Client: The target is a SnoaL-like domain-containing protein from Aspergillus, possibly just one domain of it, and I have an 88-residue minibinder.

Target sequence: MSSVNLGQMGDGSGAQVATMQFIQQFYTLLDGESPEAAQEWSDMFADDAEFVTPVQTLGGRQAIRAQREEFWTQFPGLKHQPVRVYVSPFSPLDVVVINSYEFTGKDGQHVLSHTAAEFRLVESKDNRLVVQRLEIFLDPTVLGWK

Starting binder: MSEVKDMDIEGVKARVKYEKIGEDEIKARVYFGEDEDKPELEAVALINLKNGKIKIKAPKPELTEREWKLFGKVPKIAREIIEELRAA

Computed backbone of the complex, before any changes:
Amino acid sequence: MSSVNLGQMGDGSGAQVATMQFIQQFYTLLDGESPEAAQEWSDMFADDAEFVTPVQTLGGRQAIRAQREEFWTQFPGLKHQPVRVYVSPFSPLDVVVINSYEFTGKDGQHVLSHTAAEFRLVESKDNRLVVQRLEIFLDPTVLGWK
Amino acid sequence: MSEVKDMDIEGVKARVKYEKIGEDEIKARVYFGEDEDKPELEAVALINLKNGKIKIKAPKPELTEREWKLFGKVPKIAREIIEELRAA
């Protein structure tokens, strides 16, 4: 299992560093193929989080975990590479990540494309960062979504 | 139960029973497998027609790998219901 490396970004503040570490872990677990990675990934969301794509809005951690299982079924081996991370100058909890992602399509063709992921993070009651809202902007036709 | 729909989602058979439970809210119960009386998995989706938001609930705290794959079909089933009702 490969890990995602964001490199050095931002001004190095403690809050910005924590956010960058959260984002690195998020994509490391997202690309993980084990049940443990899937559970740990879904636990990074608030219980009532929203996950928004061009084709649907999912409410709640259970729905988000379920969609991840379906995504693996449709796109085994898909990998994300964050290429740029933007942290709001007004809050280290507001983040946009530009990803490249790649997978092998049903015809054996290699596909490489990009997304923007808009994160709204909050600090949970146990003082860890969780995702309260994630919106993904992508060309849904690349994934066969309508 | 207001509506019943039989579906074949990517080789997985499902019977879906859904009804309006509010002005913009649909409750859908999904029975996976060949036999409604002994489904491989039974799941519930709550769908908001106004904003398209889908909430789903697992029937038990731990699902097997197979059950997670079935459960993962529920959002697509919910989207098809939304599309049908919006087209009507």
């Amino acid at each position: 299992m490969s890990s995602v490396n964001l490199g050095q970004m931002g001004d190095g503040s403690g809050a910005q560093v924590a956010t960058m570490q959260f984002i690195q872990q998020f994509y490391t677990l997202l690309d993980g193929e084990s049940p443990e990675a899937a559970q740990e990934w879904s636990d990074m969301f608030a219980d009532d989080a929203e996950f928004v794509t061009p084709v649907q809005t999912l409410g709640g951690r259970q729905a988000i975990r379920a969609q991840r299982e379906e995504f693996w079924t449709q796109f085994p081996g898909l990998k994300h590479q964050p290429v740029r991370v933007y942290v709001s100058p007004f809050s280290p909890l507001d983040v946009v990540v530009i990803n490249s992602y790649e997978f092998t399509g049903k015809d054996g063709q290699h596909v490489l494309s990009h997304t923007a992921a808009e994160f709204r993070l909050v600090e949970s009651k146990d003082n860890r960062l969780v995702v309260q809202r994630l919106e993904i902007f992508l060309d849904p036709t690349v994934l066969g979504w309508k | 139960m207001s509506e019943v729909k039989d579906m074949d989602i990517e080789g997985v058979k499902a019977r879906v029973k859904y009804e309006k439970i509010g002005e913009d809210e649909i409750k859908a119960r999904v029975y996976f497998g060949e036999d409604e009386d002994k489904p491989e998995l039974e799941a519930v989706a709550l769908i908001n027609l106004k904003n398209g938001k889908i909430k789903i609930k697992a029937p038990k705290p731990e699902l097997t790998e197979r059950e997670w794959k079935l459960f993962g079909k529920v959002p697509k089933i919910a989207r098809e219901i939304i599309e049908e009702l919006r087209a009507a």

What does the site look like?

Consultant: It pairs a target strand, including T57, L58 and G59, with a helix carrying A63, A66, R65, E69 and E70. The binder meets it with its fifth strand and its helix. All structures and outcomes here are computed, not measured. Each design is compared with the reference, the best so far, initially your starting binder.

Client: Take A58L with P75A. Binder A58 hydrogen-bonds through its backbone to target Q62, and P75 rests against target L58. Is this pair bad news for predicted binding?

Consultant: Yes, predicted binding suffers badly, and no reliable pose emerges. Leucine may crowd the loop, or alanine may fit less well than proline's ring; the pair can't tell us which.

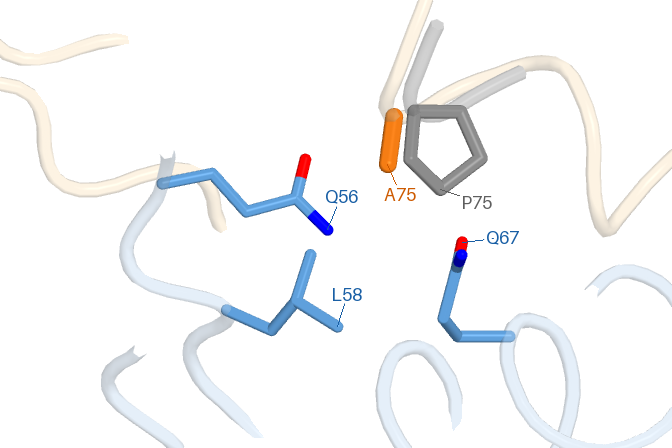
P75A near target Q56, L58 and Q67, with the old side chain gray, the new one orange and target residues blue. These views use one predicted model apiece and draw its polar contacts as dashes; the description keeps to bonds found in a majority of the models.

Client: Binder D6, in the first strand, has no steady target contact. Would you tag D6E better, worse or a tie?

Consultant: A predicted tie. Glutamate keeps the charge and likewise stays off the target. We keep the reference.

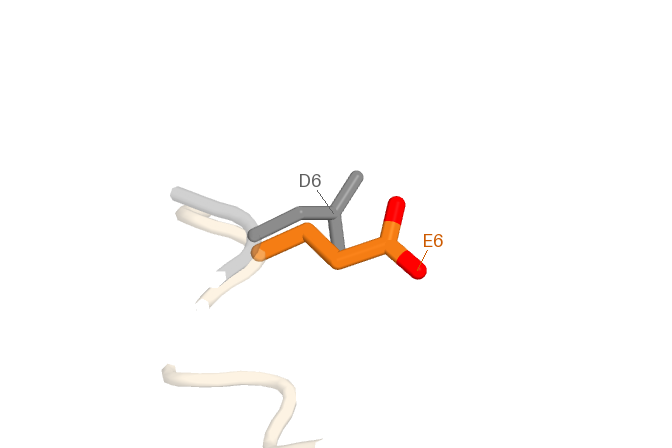
D6E, with no target residue near enough to draw.

Client: Does P75E, replacing the binder proline against target L58, make the association less stable?

Consultant: Yes, much less stable in the prediction, with no dependable pose. A charged carboxylate is probably a poor neighbor for that hydrophobic leucine.

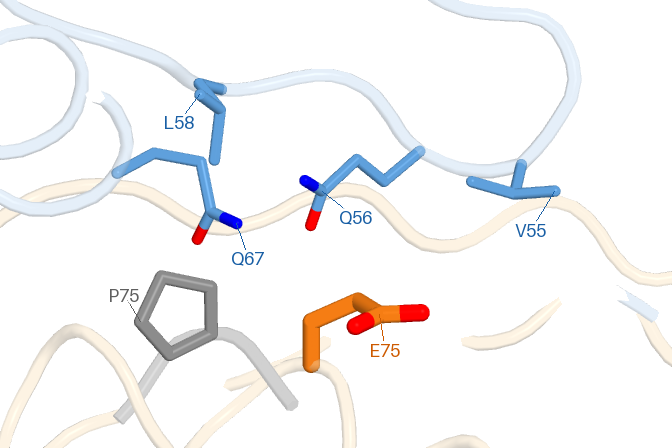
P75E beside target V55, Q56, L58 and Q67.

Client: Binder K73, on the helix, lies against target E70 and forms a salt bridge with it. Gain, loss or no change from K73P?

Consultant: A predicted loss, and the placement becomes uncertain. Proline can't pair with glutamate, and lacking a backbone NH, it may also disturb the helix.

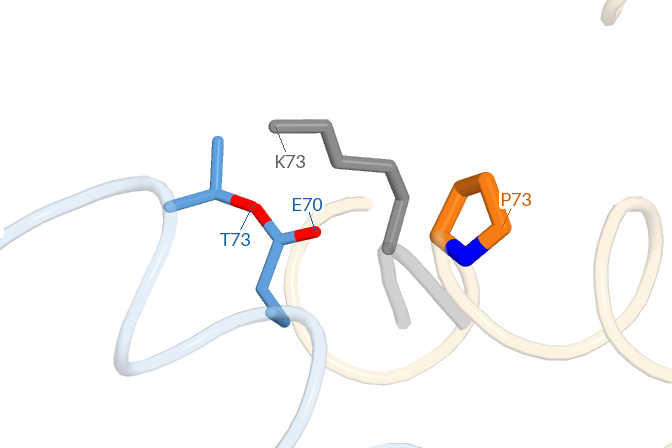
K73P near target E70 and T73.

Client: Binder I56, in the fifth strand, packs against target A63. What does I56R do?

Consultant: Decline, predicted to be steep, with no trustworthy arrangement of the chains. A long, charged arginine probably can't settle into the nonpolar spot that isoleucine fills.

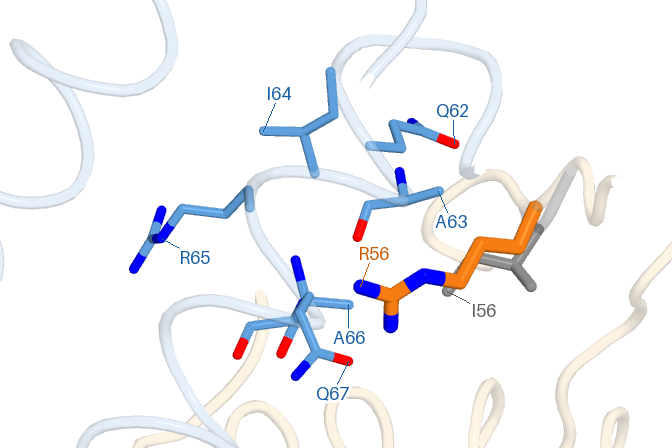
I56R, laid onto the earlier design's pose, beside target Q62, A63, A66 and Q67.

Client: Binder W68 lies across target R65, A66 and E69. Is W68D neutral for binding?

Consultant: No, it's predicted to be detrimental, and the pose is unresolved. Aspartate gives up the ring's broad surface and would put negative charge near target E69; either could hurt.

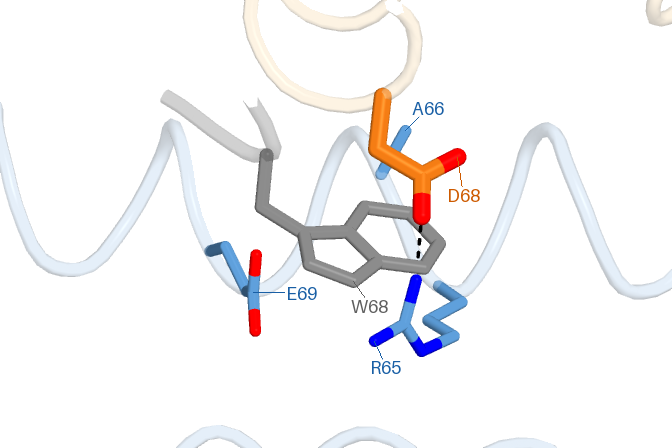
W68D facing target R65, A66 and E69.

Client: Binder K57, in the fifth strand, only grazes target Q62. Frankly, is K57N bad news?

Consultant: No, the prediction is neutral. Asparagine grazes the same residue. Binder W68 loses contact with target A66, and binder R79 its hydrogen bond to target Q56, apparently at little cost. The starting binder remains the reference.

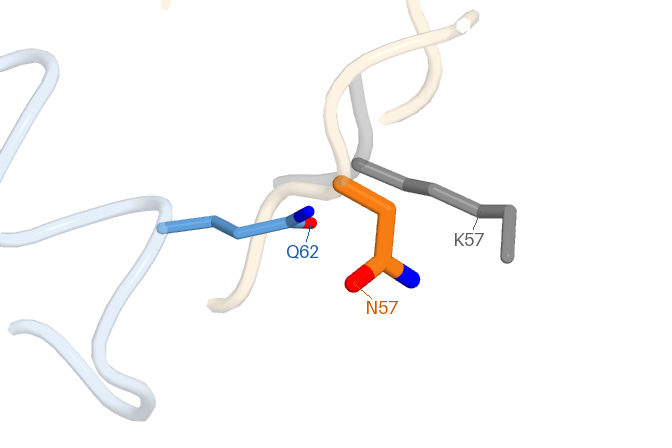
K57N near target Q62.

Client: Next, K53R with K55T, in that same strand. Binder K53 touches target E50, T57 and G59, forming a salt bridge with E50, while K55 leans on target G59. Better, worse or tie?

Consultant: Better, as predicted, so both carry forward into a new reference. R53 keeps the bridge and the packing on target T57 and G59, while T55 only brushes G59. Arginine offers more hydrogen-bond donors and threonine favors strands, but neither change can be credited alone.

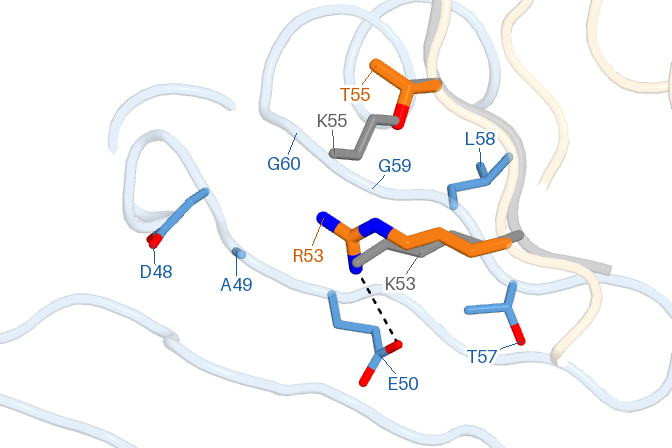
K53R and K55T near target E50, T57, L58 and G59.

Client: Binder K69, on the helix, lightly touches target E70 and T73. Does K69Q destabilize the association?

Consultant: Yes, the modelled association is less stable. Glutamine skims target E69 and E70, and binder K76 gains a salt bridge to E70. Those contacts don't explain the drop.

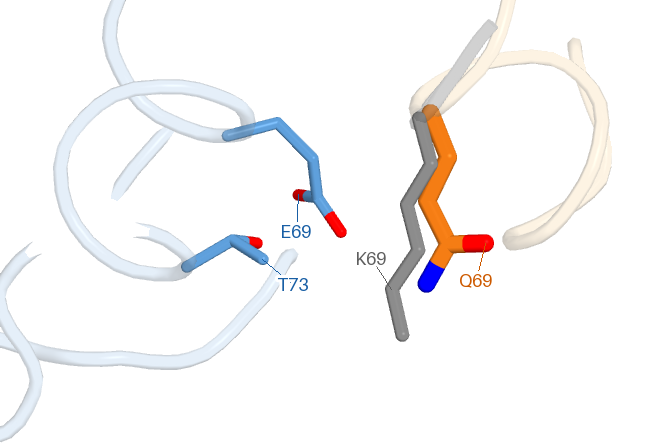
K69Q near target E69 and T73.

Client: What about F71W with P75Q? On the binder helix, F71 meets target A66 and P75 meets target L58. Gain, loss or no change?

Consultant: A large predicted loss, with no convincing pose. Tryptophan may be too bulky, but every design replacing P75 has fared badly, so the glutamine could be responsible.

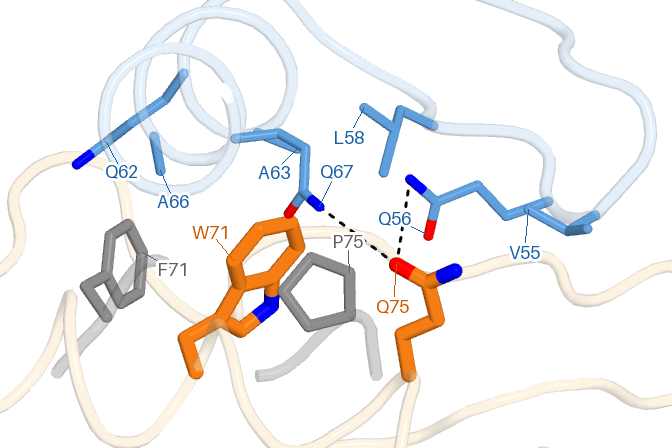
F71W and P75Q near target L58, A63, A66 and Q67.

Client: Binder E62 sits in a loop without steady target contact. A verdict on E62K?

Consultant: Decline, in the prediction. Lysine finds no steady partner either. Binder R53 gains packing on target E50, but binder I54 leaves target L58, and binder E65 comes near the like-charged target E69. The cost may be indirect.

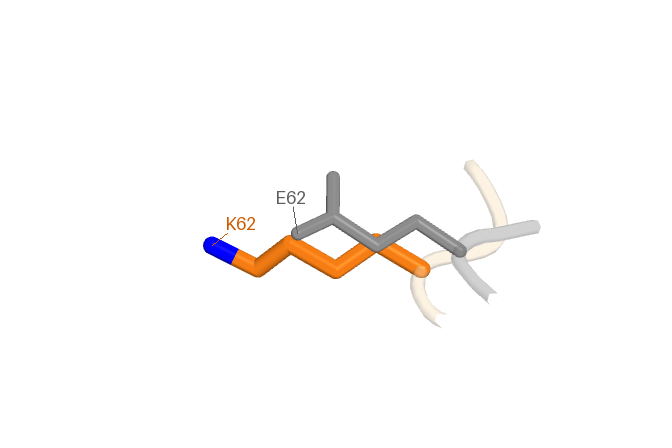
E62K, with no target residue within drawing range.

Client: Back to binder W68, spread over target R65, A66 and E69. Is W68R a neutral change?

Consultant: No, it's predicted to be strongly beneficial and becomes the reference. Arginine still packs against target R65 and A66, despite sharing R65's charge, and adds a salt bridge to E69. Given aspartate's result, charge pairing with E69 is a plausible reason.

The pose also shifts. Binder R53 gives up its bridge to target E50 and its packing on T57, instead hydrogen-bonding to the backbone of target T53 and P54 and resting on V55. Binder I54 leaves target L58. This rearrangement may contribute too.

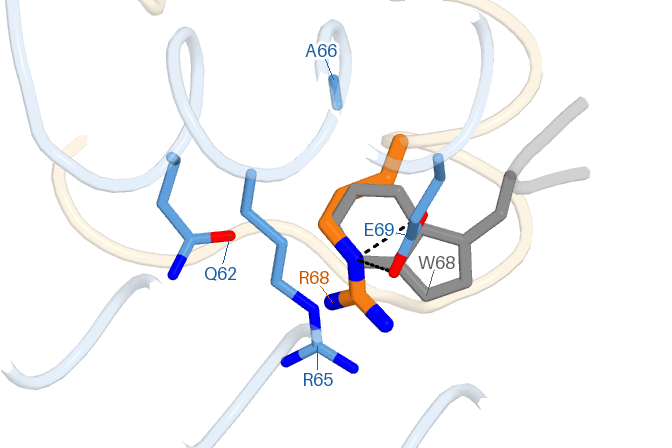
W68R facing target Q62, R65, A66 and E69.

Client: Binder R79, on the helix, now just brushes target V55. Is R79N bad news?

Consultant: No, it's neutral in the prediction. Asparagine makes no steady contact, suggesting that light touch is dispensable. The reference keeps R79.

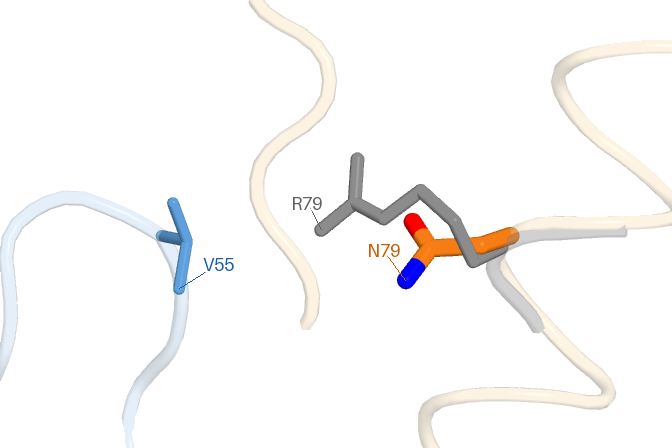
R79N near target V55.

Client: Binder K73 still packs against target E70 and pairs with its charge. How would you tag K73H?

Consultant: Worse, by prediction. Histidine hardly reaches target E70, and the bridge is gone. It is shorter and mostly uncharged, so, with the proline result, this suggests a need for a long, positive side chain.

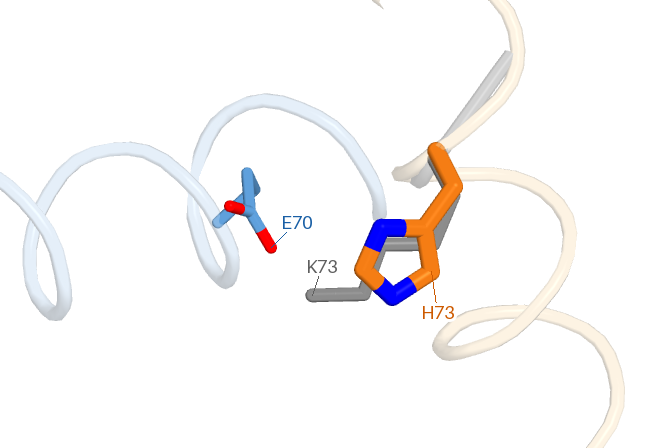
K73H beside target E70.

Client: Now E62L with R68Y. Binder E62 grazes target Q62; R68 packs against target R65, a like charge, and A66, and bridges to E69. Is the association less stable?

Consultant: Yes, far less stable as modelled, and no pose is credible. Tyrosine can't form the salt bridge, which is a likely cause, although the leucine's effect isn't separated out.

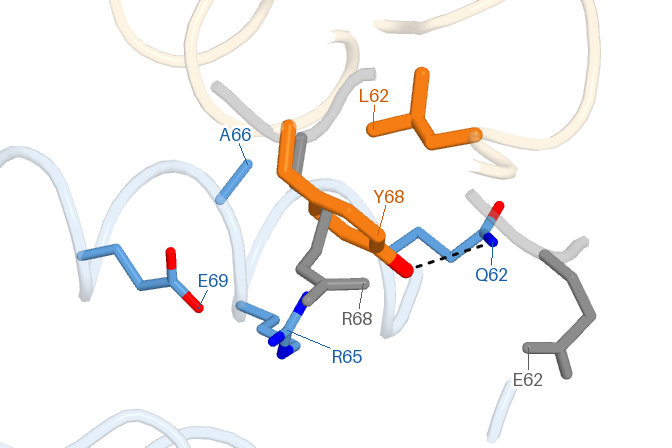
E62L and R68Y near target Q62, R65, A66 and E69.

Client: Consider I54L with K69L. Binder I54 makes backbone hydrogen bonds with target V55 and T57, and K69 now has no steady contact. Gain, loss or no change?

Consultant: Essentially no predicted change. L54 keeps those bonds, which don't involve its side chain, and L69 stays clear of the target. Binder T55, I56 and K73 lose packing on target T57, L58 and E70, respectively, without evident cost. Neither change is kept.

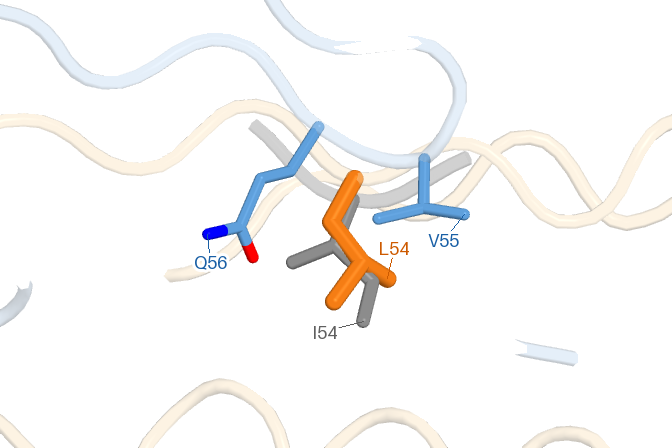
I54L near target V55 and Q56.

Client: Then T55S with E62H. Binder T55 rests on target T57, and E62 skims target Q62. The consequence?

Consultant: None, or nearly, in the prediction. Serine touches target T57 only lightly, and histidine still skims Q62. Threonine's methyl seems to add little, unless the changes offset each other. The reference stands.

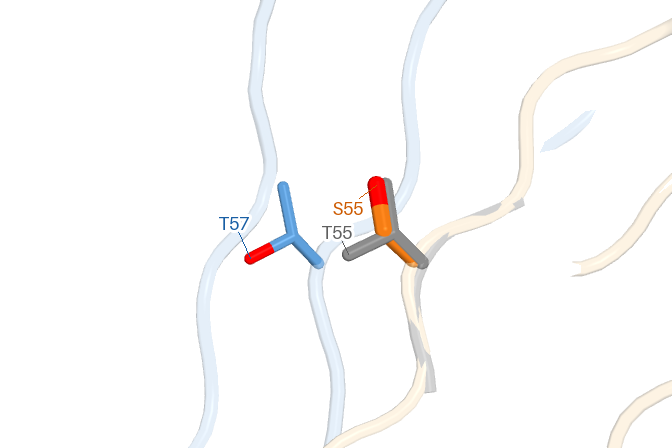
T55S near target T57.

Client: Binder R79 again, with its faint touch on target V55. Is R79M neutral?

Consultant: No, it's predicted to be detrimental. Methionine just grazes target K146. Since asparagine is tolerated, lost charge alone can't explain this. The position may prefer a polar residue, but the contacts don't settle it.

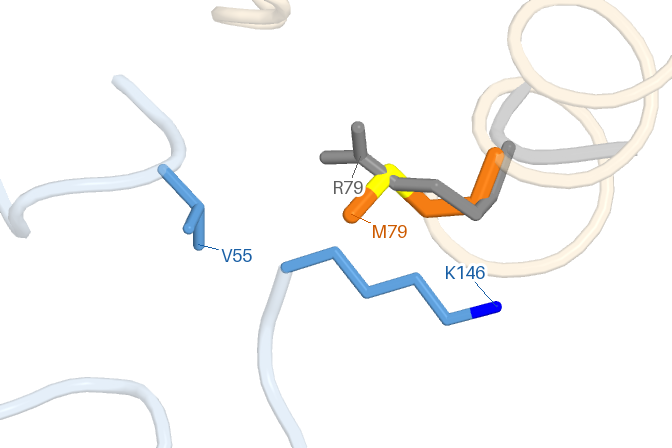
R79M near target V55 and K146.

Client: Binder F71, on the helix, now packs against target A63. Is F71L bad news?

Consultant: No, good news: predicted binding rises, and this becomes the reference. Leucine contacts both target A63 and A66. A smaller, branched side chain probably fits those alanines better than a flat ring.

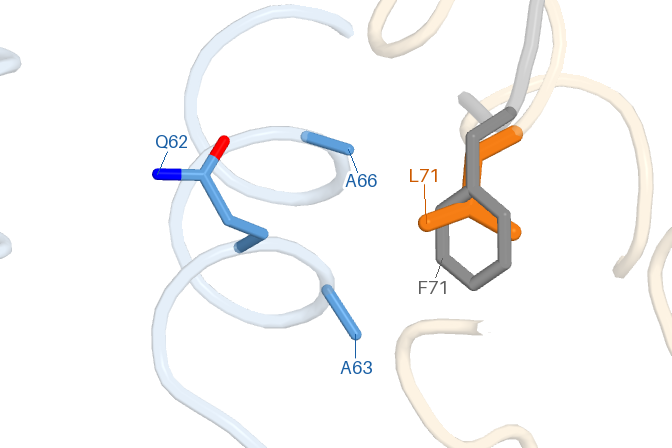
F71L beside target Q62, A63 and A66.

Client: Which design is best overall?

Consultant: The one carrying K53R, K55T, W68R and F71L. It is predicted to bind far better than the start, with a confidently modelled interface.

Its sequence: MSEVKDMDIEGVKARVKYEKIGEDEIKARVYFGEDEDKPELEAVALINLKNGRITIKAPKPELTERERKLLGKVPKIAREIIEELRAA

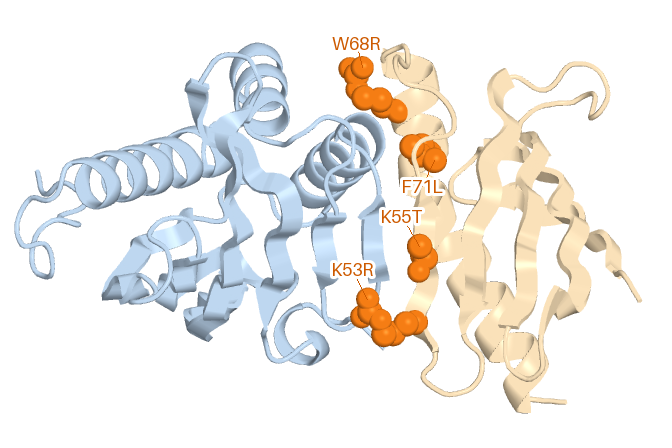
The final complex, with the target pale blue, the binder pale orange and side chains that differ from the start as orange spheres.

Client: So what does this target want from a binder?

Consultant: The predictions favor a strand paired along the target's, with binder I54, I56 and A58 making backbone hydrogen bonds along the stretch from target V55 to G59. Binder R53 adds hydrogen bonds to the backbone of target T53, P54 and Q56, and to T57.

They also favor moderately sized nonpolar side chains: binder I56 against target L58, and L71 over target A63 and A66. Beside these belong long, positive ones, with binder R68 bridging to target E69, and K73 and K76 to target E70, though K76 is never varied. Proline at binder 75 is best kept, even though it isn't among the final contacts.

On the binder, the predictions argue against arginine at 56, aspartate at 68, glutamate at 75 and losing the positive charge at 68 or 73. K69Q, E62K and R79M also carry predicted costs, so even positions with little target contact deserve care.